# Reading a minibinder's interface with GrpE

How can a small protein cover an oily helical surface while accommodating the charged groups along it? That is the problem posed by this site on GrpE from Bacteroidales, approached here with a 63-residue, two-helix minibinder. All structures and outcomes are computed, and no experiment backs them.

Target: MKQEKDDKNTAQEQVINQETPQNEQNTQECVSDNQDIDQEIAHQEQISQLTEKCAELTDKNLRLMAEFDNYRRRTLKEKSDIIKNAGENIFKDMLPLVDDFERALTSIQPTPENASLREGVEIIYNKFINFLGQNGVKAIDTENKVFDVEFHEAITTIPAPEESMKGKIIDCTTKGYTLNEKVIRFAKVVVGE

Starting binder: GDEYKEKIIKLLLDLIEDLIKFIEKYKKKAKEGGSTESRNLAIDILSKLVSSVRKVVKKIRNS

The predicted pose of the binder on its target:
Amino acid sequence: MKQEKDDKNTAQEQVINQETPQNEQNTQECVSDNQDIDQEIAHQEQISQLTEKCAELTDKNLRLMAEFDNYRRRTLKEKSDIIKNAGENIFKDMLPLVDDFERALTSIQPTPENASLREGVEIIYNKFINFLGQNGVKAIDTENKVFDVEFHEAITTIPAPEESMKGKIIDCTTKGYTLNEKVIRFAKVVVGE
Amino acid sequence: GDEYKEKIIKLLLDLIEDLIKFIEKYKKKAKEGGSTESRNLAIDILSKLVSSVRKVVKKIRNS
Repeated sequence: MKQEKDDKNTAQEQVINQETPQNEQNTQECVSDNQDIDQEIAHQEQISQLTEKCAELTDKNLRLMAEFDNYRRRTLKEKSDIIKNAGENIFKDMLPLVDDFERALTSIQPTPENASLREGVEIIYNKFINFLGQNGVKAIDTENKVFDVEFHEAITTIPAPEESMKGKIIDCTTKGYTLNEKVIRFAKVVVGE
Repeated sequence: GDEYKEKIIKLLLDLIEDLIKFIEKYKKKAKEGGSTESRNLAIDILSKLVSSVRKVVKKIRNS
């Protein structure tokens, strides 16, 4: 903490002479020492002010970084949710089309004359199912499954043909589907009682 | 959003094209081998399937 640039050689005598109180002239005699102290105080005040400003800027920087990170994470989640919601409604609208493909395949009689036609429709159907699977749409499994309200909707119950079938799905009348593990259509099933 | 929608529309239009090609191929075979009630019914089923796919495409475009 050096400050040694006060080379005033006349200020102390002028201050003492120009003022009615004599203390200013005596103050000028000590002014070299007082100017060194005043500059030291001024430098200490400047250092304190700059230190406070650095701390303030550092705090603002940390807050802005946190706000940016929170905004970034929220924006990524919102984008993901928008994509999921838009696709969900579209895939829901496609499910009756899957039903129509399956109905067509079961309604085309399995005769030799229809065999190549049915096989061709089945290839197209599999292309469609593969597309849905690649986008996260999967059929809800109902074969050898216990009824589960999270995935299935019981349309009726019938007497179980065996004791082991009680509470299990006997038949699936309408396939259910999940999109990325979220149920977008419940499987409609017949449950054994 | 719009890119997801366009991918699905493209798939559905490809399915329509494949179905129509198949219907036309089957109609040609029916003319060559004589028309049967089973063949005519199958063609009708597939034509309705094409219509169903077209309806879904239209619904998605309007959503």

Residues numbered up to 63 below are the binder's, and higher numbers are the target's. Each mutant is made from, and compared with, the best design so far.

## The aromatic patch and the acidic edge

What does changing leucine 11 to phenylalanine, in the first helix, do?

Result: The mutant is far more likely to bind, by the model, and becomes the best design so far. Like leucine, Phe11 contacts target Phe128 and Phe131, while neighboring Leu12 now reaches Met94. The broader ring probably fills this aromatic patch better.

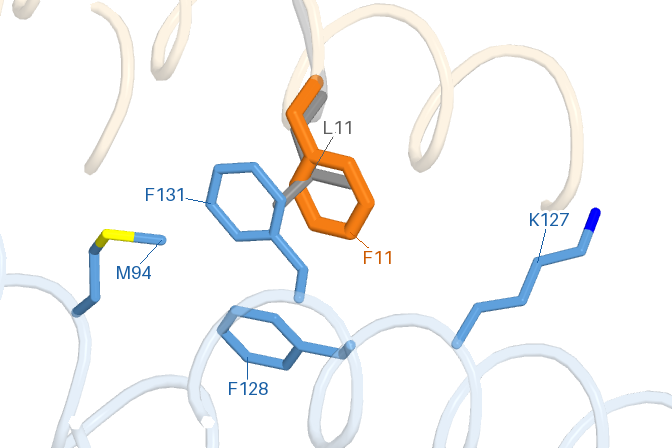
Leucine 11 to phenylalanine beside Met94, Lys127, Phe128 and Phe131, with the old side chain gray, the new one orange and target residues blue. In every panel, a dashed line is a polar contact in that particular model; the discussion ignores those that don't recur across predictions.

What about lysine 48 to phenylalanine, in the second helix, with terminal serine 63 to glutamine?

Result: The predicted effect is positive, and both changes carry forward. Neither old residue has a lasting target contact, whereas Phe48 lies against Asp100 and Gln63 hydrogen-bonds to Asp93. Either could account for the gain.

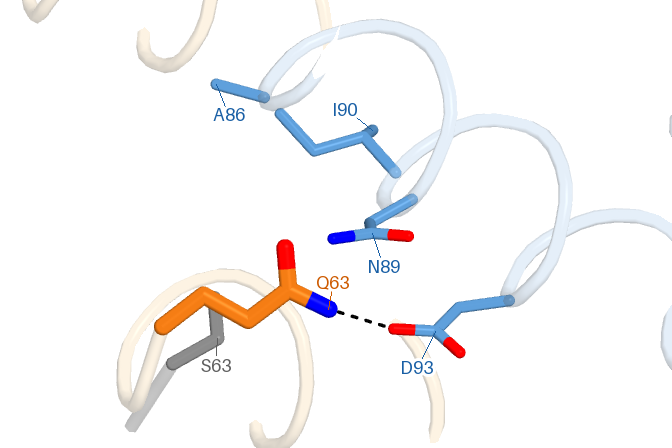
Serine 63 to glutamine near target Ala86, Asn89, Ile90 and Asp93.

How does phenylalanine 11 to leucine fare alongside phenylalanine 22 to histidine?

Result: The pair is predicted to destabilize the complex greatly. Leu11 lacks the ring's contact with Lys127. Phe22 rests on Leu117 and Gly120, but the more polar His22 only grazes Gly120 and Ile124. The first mutant implicates position 11, leaving histidine's share unknown.

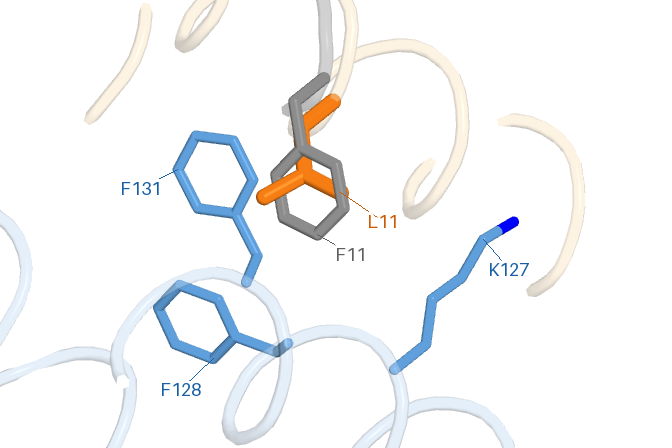
Phenylalanine 11 to leucine beside target Lys127, Phe128 and Phe131.

## Around Leu117 and along the first helix

What follows from isoleucine 45 to threonine, in the second helix?

Result: This is expected to hurt. Ile45 lightly brushes Ala104, Ser107, Ile108 and Leu117, while Thr45 settles against Ala104 alone. A shorter, polar side chain may suit these largely nonpolar surroundings less well.

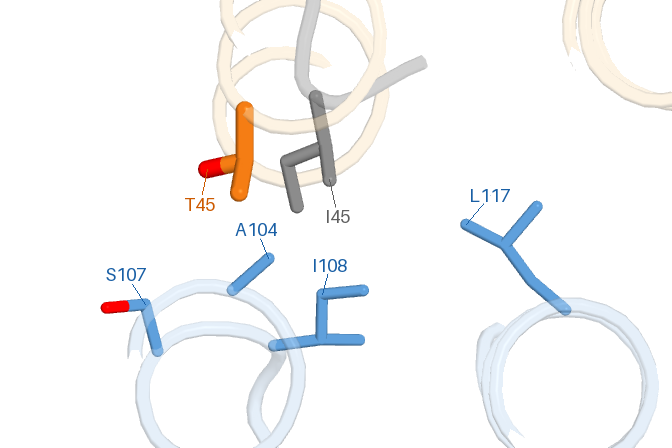
Isoleucine 45 to threonine among target Ala104, Ser107, Ile108 and Leu117.

What if glycine 1 to lysine accompanies tyrosine 26 to phenylalanine?

Result: The predicted effect is strongly negative. Lys1 adds a contact with Ala86. Phe26 still touches Leu117 but, lacking a hydroxyl, loses the hydrogen bond to its backbone. That loss is a plausible cause, though neither change is tested alone.

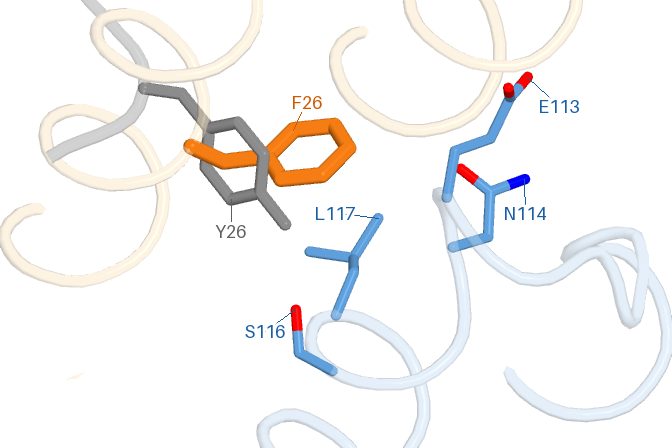
Tyrosine 26 to phenylalanine near target Glu113, Asn114, Ser116 and Leu117.

How does the aromatic patch respond to phenylalanine 11 to tryptophan?

Result: By the model, binding becomes much less likely. Trp11 keeps Lys127, Phe128 and Phe131 as partners, but Ile8 loses Phe131 and Leu15 shifts from Lys127 and Phe128 to Phe101 and Ile124. The bulkier ring seems to disturb its neighbors.

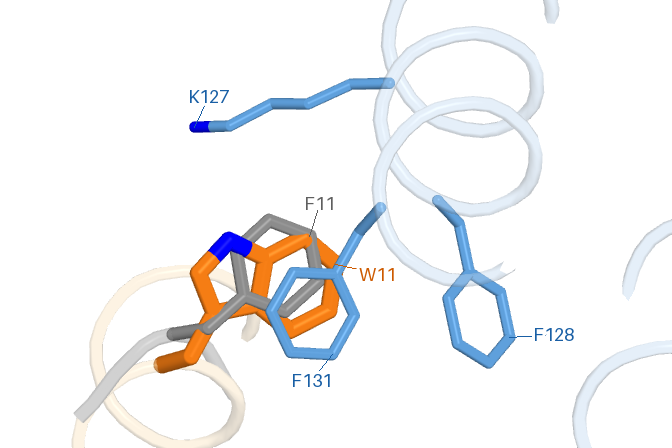
Phenylalanine 11 to tryptophan beside target Lys127, Phe128 and Phe131.

What is the effect of alanine 42 to valine, in the second helix?

Result: It is predicted to be very damaging. Both residues touch Leu117, but with valine, Tyr26 loses its hydrogen bond to that residue's backbone. The branched side chain may crowd a tight junction.

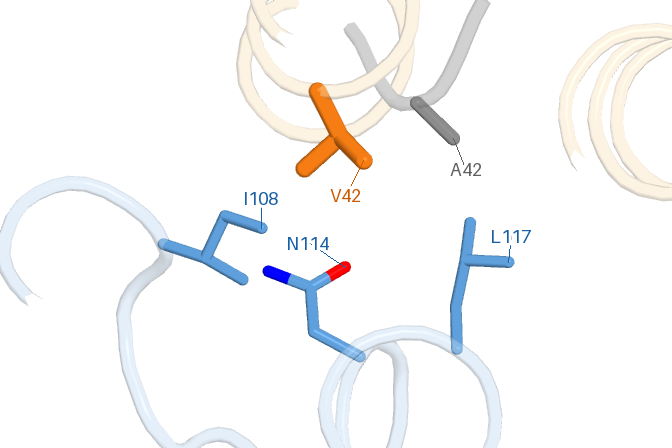
Alanine 42 to valine near target Ile108, Asn114 and Leu117.

And phenylalanine 11 to isoleucine?

Result: This is expected to hurt severely. The model cannot place the binder reliably, so no new contacts can be read. Isoleucine, branched near the backbone, may be unable to match the ring's fit against Phe128 and Phe131.

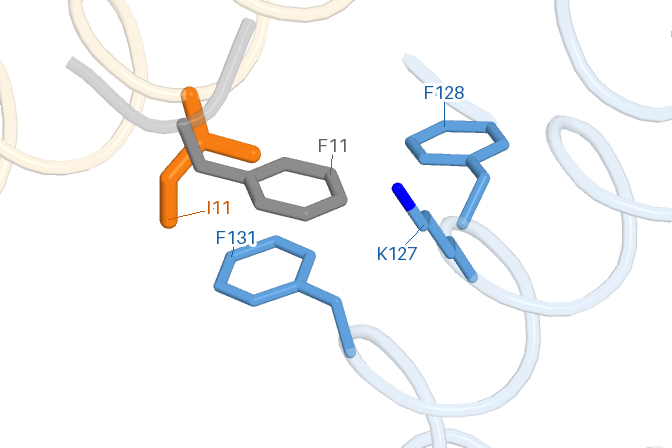
Phenylalanine 11 to isoleucine with target Lys127, Phe128 and Phe131.

## The second helix and its neighbors

What happens with serine 38 to glycine?

Result: The predicted effect is negative. Ser38 touches Glu113, while glycine makes no persistent contact. Its flexibility may also loosen this end of the helix.

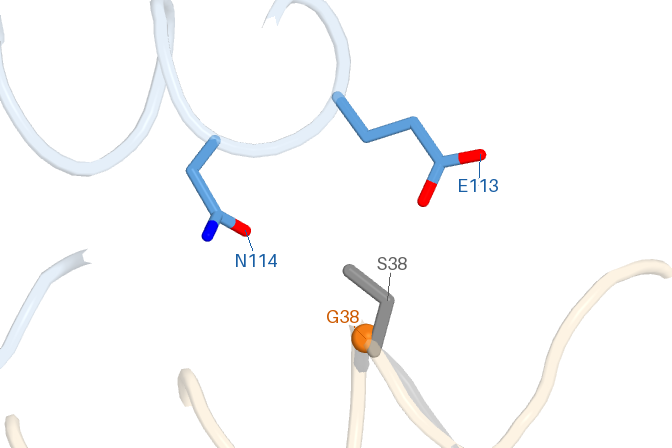
Serine 38 to glycine near target Glu113 and Asn114.

How do tyrosine 26 to isoleucine and valine 56 to leucine perform together?

Result: The mutant is less likely to bind, by the model. Ile26 gives up both the packing and the hydrogen bond with Leu117. Leu56 retains Met94 and Leu97 and adds Asp93. Losing tyrosine is again a suspect, but the effects cannot be separated.

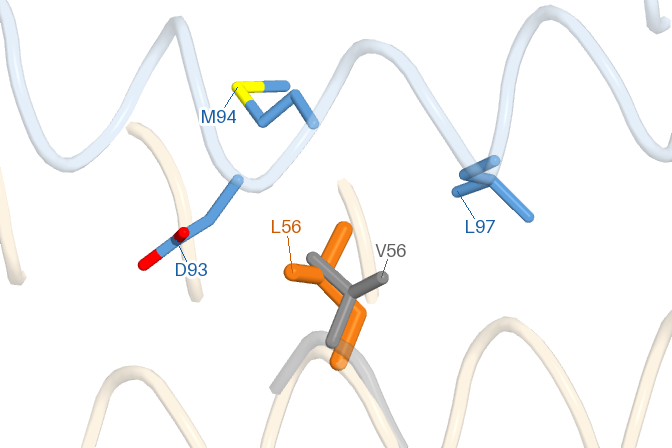
Valine 56 to leucine beside target Asp93, Met94 and Leu97.

What comes of isoleucine 60 to glutamate?

Result: The change is predicted to destabilize the complex. Glu60 still touches Ile90, as isoleucine does, but brings a negative charge close to Asp93. Repulsion and a poorer hydrophobic match are likely reasons.

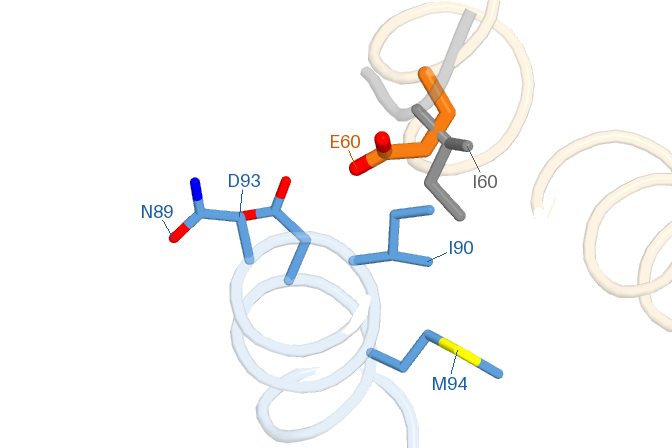
Isoleucine 60 to glutamate near target Asn89, Ile90, Asp93 and Met94.

What about isoleucine 45 to valine with serine 52 to phenylalanine?

Result: Together they are predicted to be highly damaging, and no dependable bound arrangement emerges. Valine shortens the side chain near Ile108, while phenylalanine cannot supply Ser52's hydrogen bond to Asp100 and may be too large. Either could be responsible.

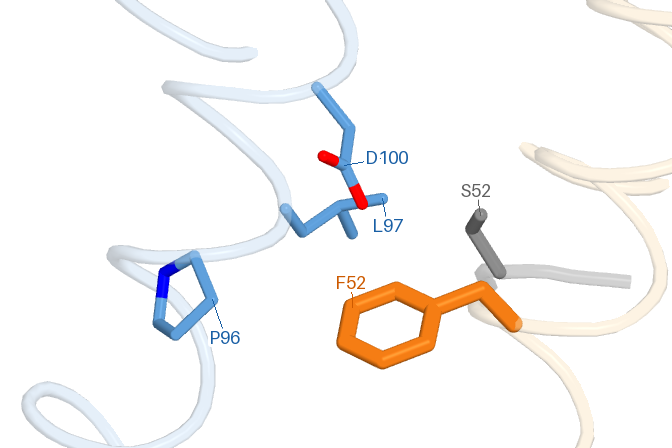
Serine 52 to phenylalanine near target Pro96, Leu97 and Asp100.

How does phenylalanine 48 to aspartate compare?

Result: Binding is less likely, by the model. The ring's contact with Asp100 disappears, and Asp48 finds no stable partner. A short acidic side chain probably offers little beside another acid.

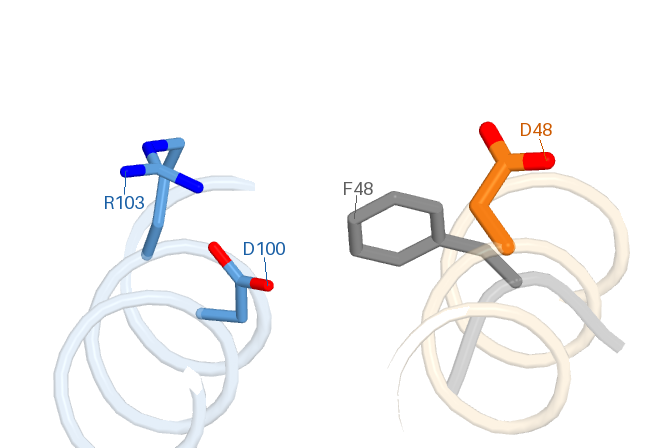
Phenylalanine 48 to aspartate near target Asp100 and Arg103.

What does alanine 42 to leucine do?

Result: The predicted effect is sharply negative. Leu42 reaches Ile108 and Asn114 as well as Leu117, so its own contacts do not explain the decline. Together with valine, it suggests that this position has little spare room.

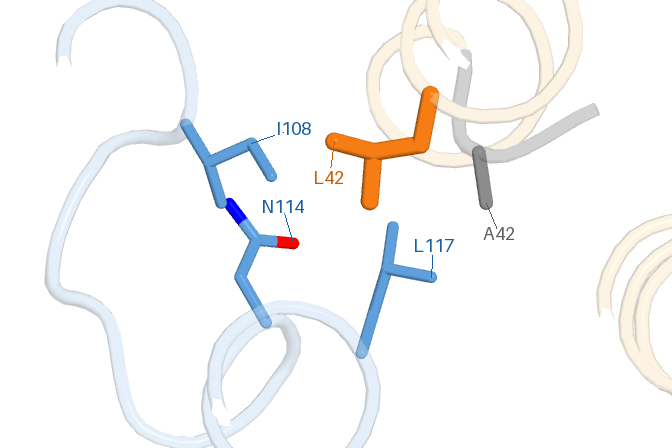
Alanine 42 to leucine among target Ile108, Asn114 and Leu117.

## The first helix and its N-terminal end

What follows from aspartate 18 to glycine?

Result: It is expected to hurt a great deal. Asp18 lies against Ile124 and forms a salt bridge with Lys127, whereas glycine only skims Ile124. The lost charge pair and a more flexible helix may both contribute.

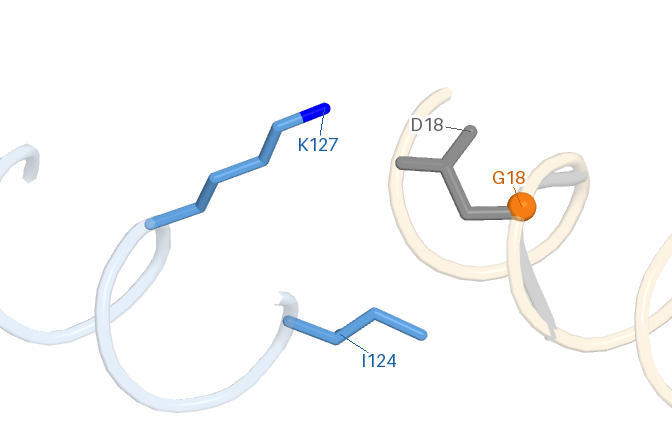
Aspartate 18 to glycine beside target Ile124 and Lys127.

How does tyrosine 4 to leucine fare?

Result: The change is predicted to be advantageous and joins the best design so far. Tyr4 touches Phe91 and hydrogen-bonds to Asn135. Leu4 keeps Phe91 and adds Ala86, while binder Lys7 takes over the bond to Asn135 and contacts Phe131. Removing tyrosine may let this end settle better.

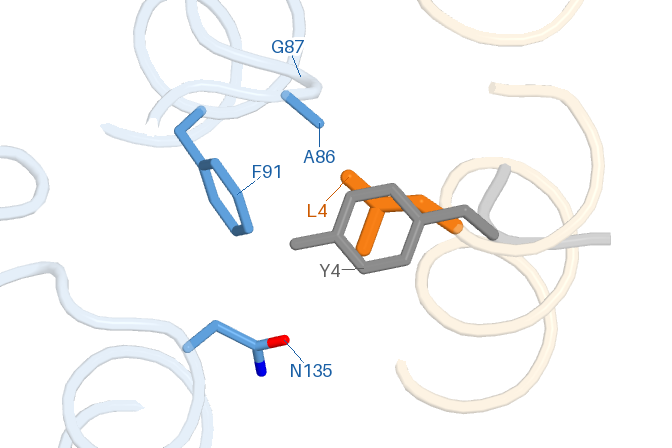
Tyrosine 4 to leucine near target Ala86, Gly87, Phe91 and Asn135.

What if leucine 4 to phenylalanine is paired with phenylalanine 22 to isoleucine?

Result: The pair is predicted to be tolerated, with no clear gain, and is not kept. Phe4 retains Phe91 and trades Ala86 for Gly87 and Ile90, while Ile22 preserves the contacts with Leu117 and Gly120. Both positions may accept several hydrophobic shapes, though opposing effects could cancel.

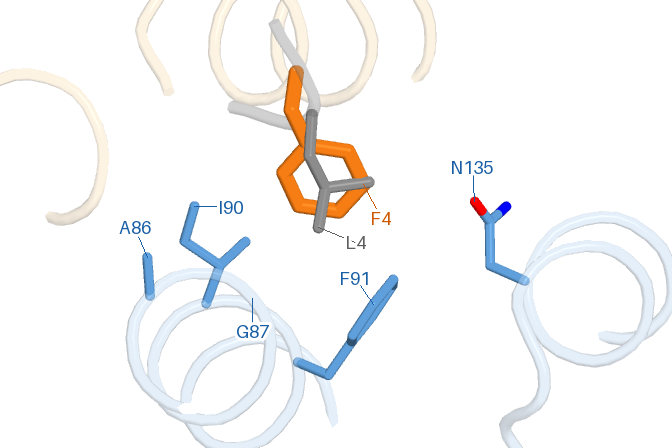
Leucine 4 to phenylalanine near target Ala86, Gly87, Ile90, Phe91 and Asn135.

## What this surface asks of a binder

The best design overall carries Leu4, Phe11, Phe48 and Gln63. By the model, it is far more likely to bind than the starting design, and its interface is predicted with confidence.

Final binder: GDELKEKIIKFLLDLIEDLIKFIEKYKKKAKEGGSTESRNLAIDILSFLVSSVRKVVKKIRNQ

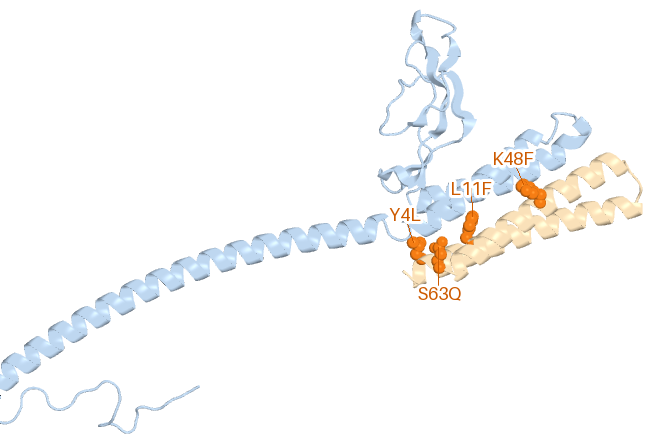
The final complex, with the target pale blue, the binder pale orange and side chains that differ from the start as orange spheres.

The predictions favor a closely fitted hydrophobic core. Phenylalanine at binder position 11, against target Phe128 and Phe131, outperforms leucine, isoleucine and tryptophan. Nonpolar side chains suit position 4 at Phe91, position 22 at Leu117, position 45 at Ile108 and position 60 at Ile90. Phenylalanine at 48 is preferred to aspartate, and position 42 does best as a small alanine.

Around that core, the favored design pairs Asp18 with Lys127 and sets Ser38 against Glu113. It also hydrogen-bonds Tyr26 to the Leu117 backbone, Ser52 to Asp100 and Gln63 to Asp93, although these three positions are only ever changed alongside others.

The predictions argue against extra bulk at 42, threonine at 45, glycine at 18 or 38, and acidic side chains at 48 or 60, near the target's own aspartates.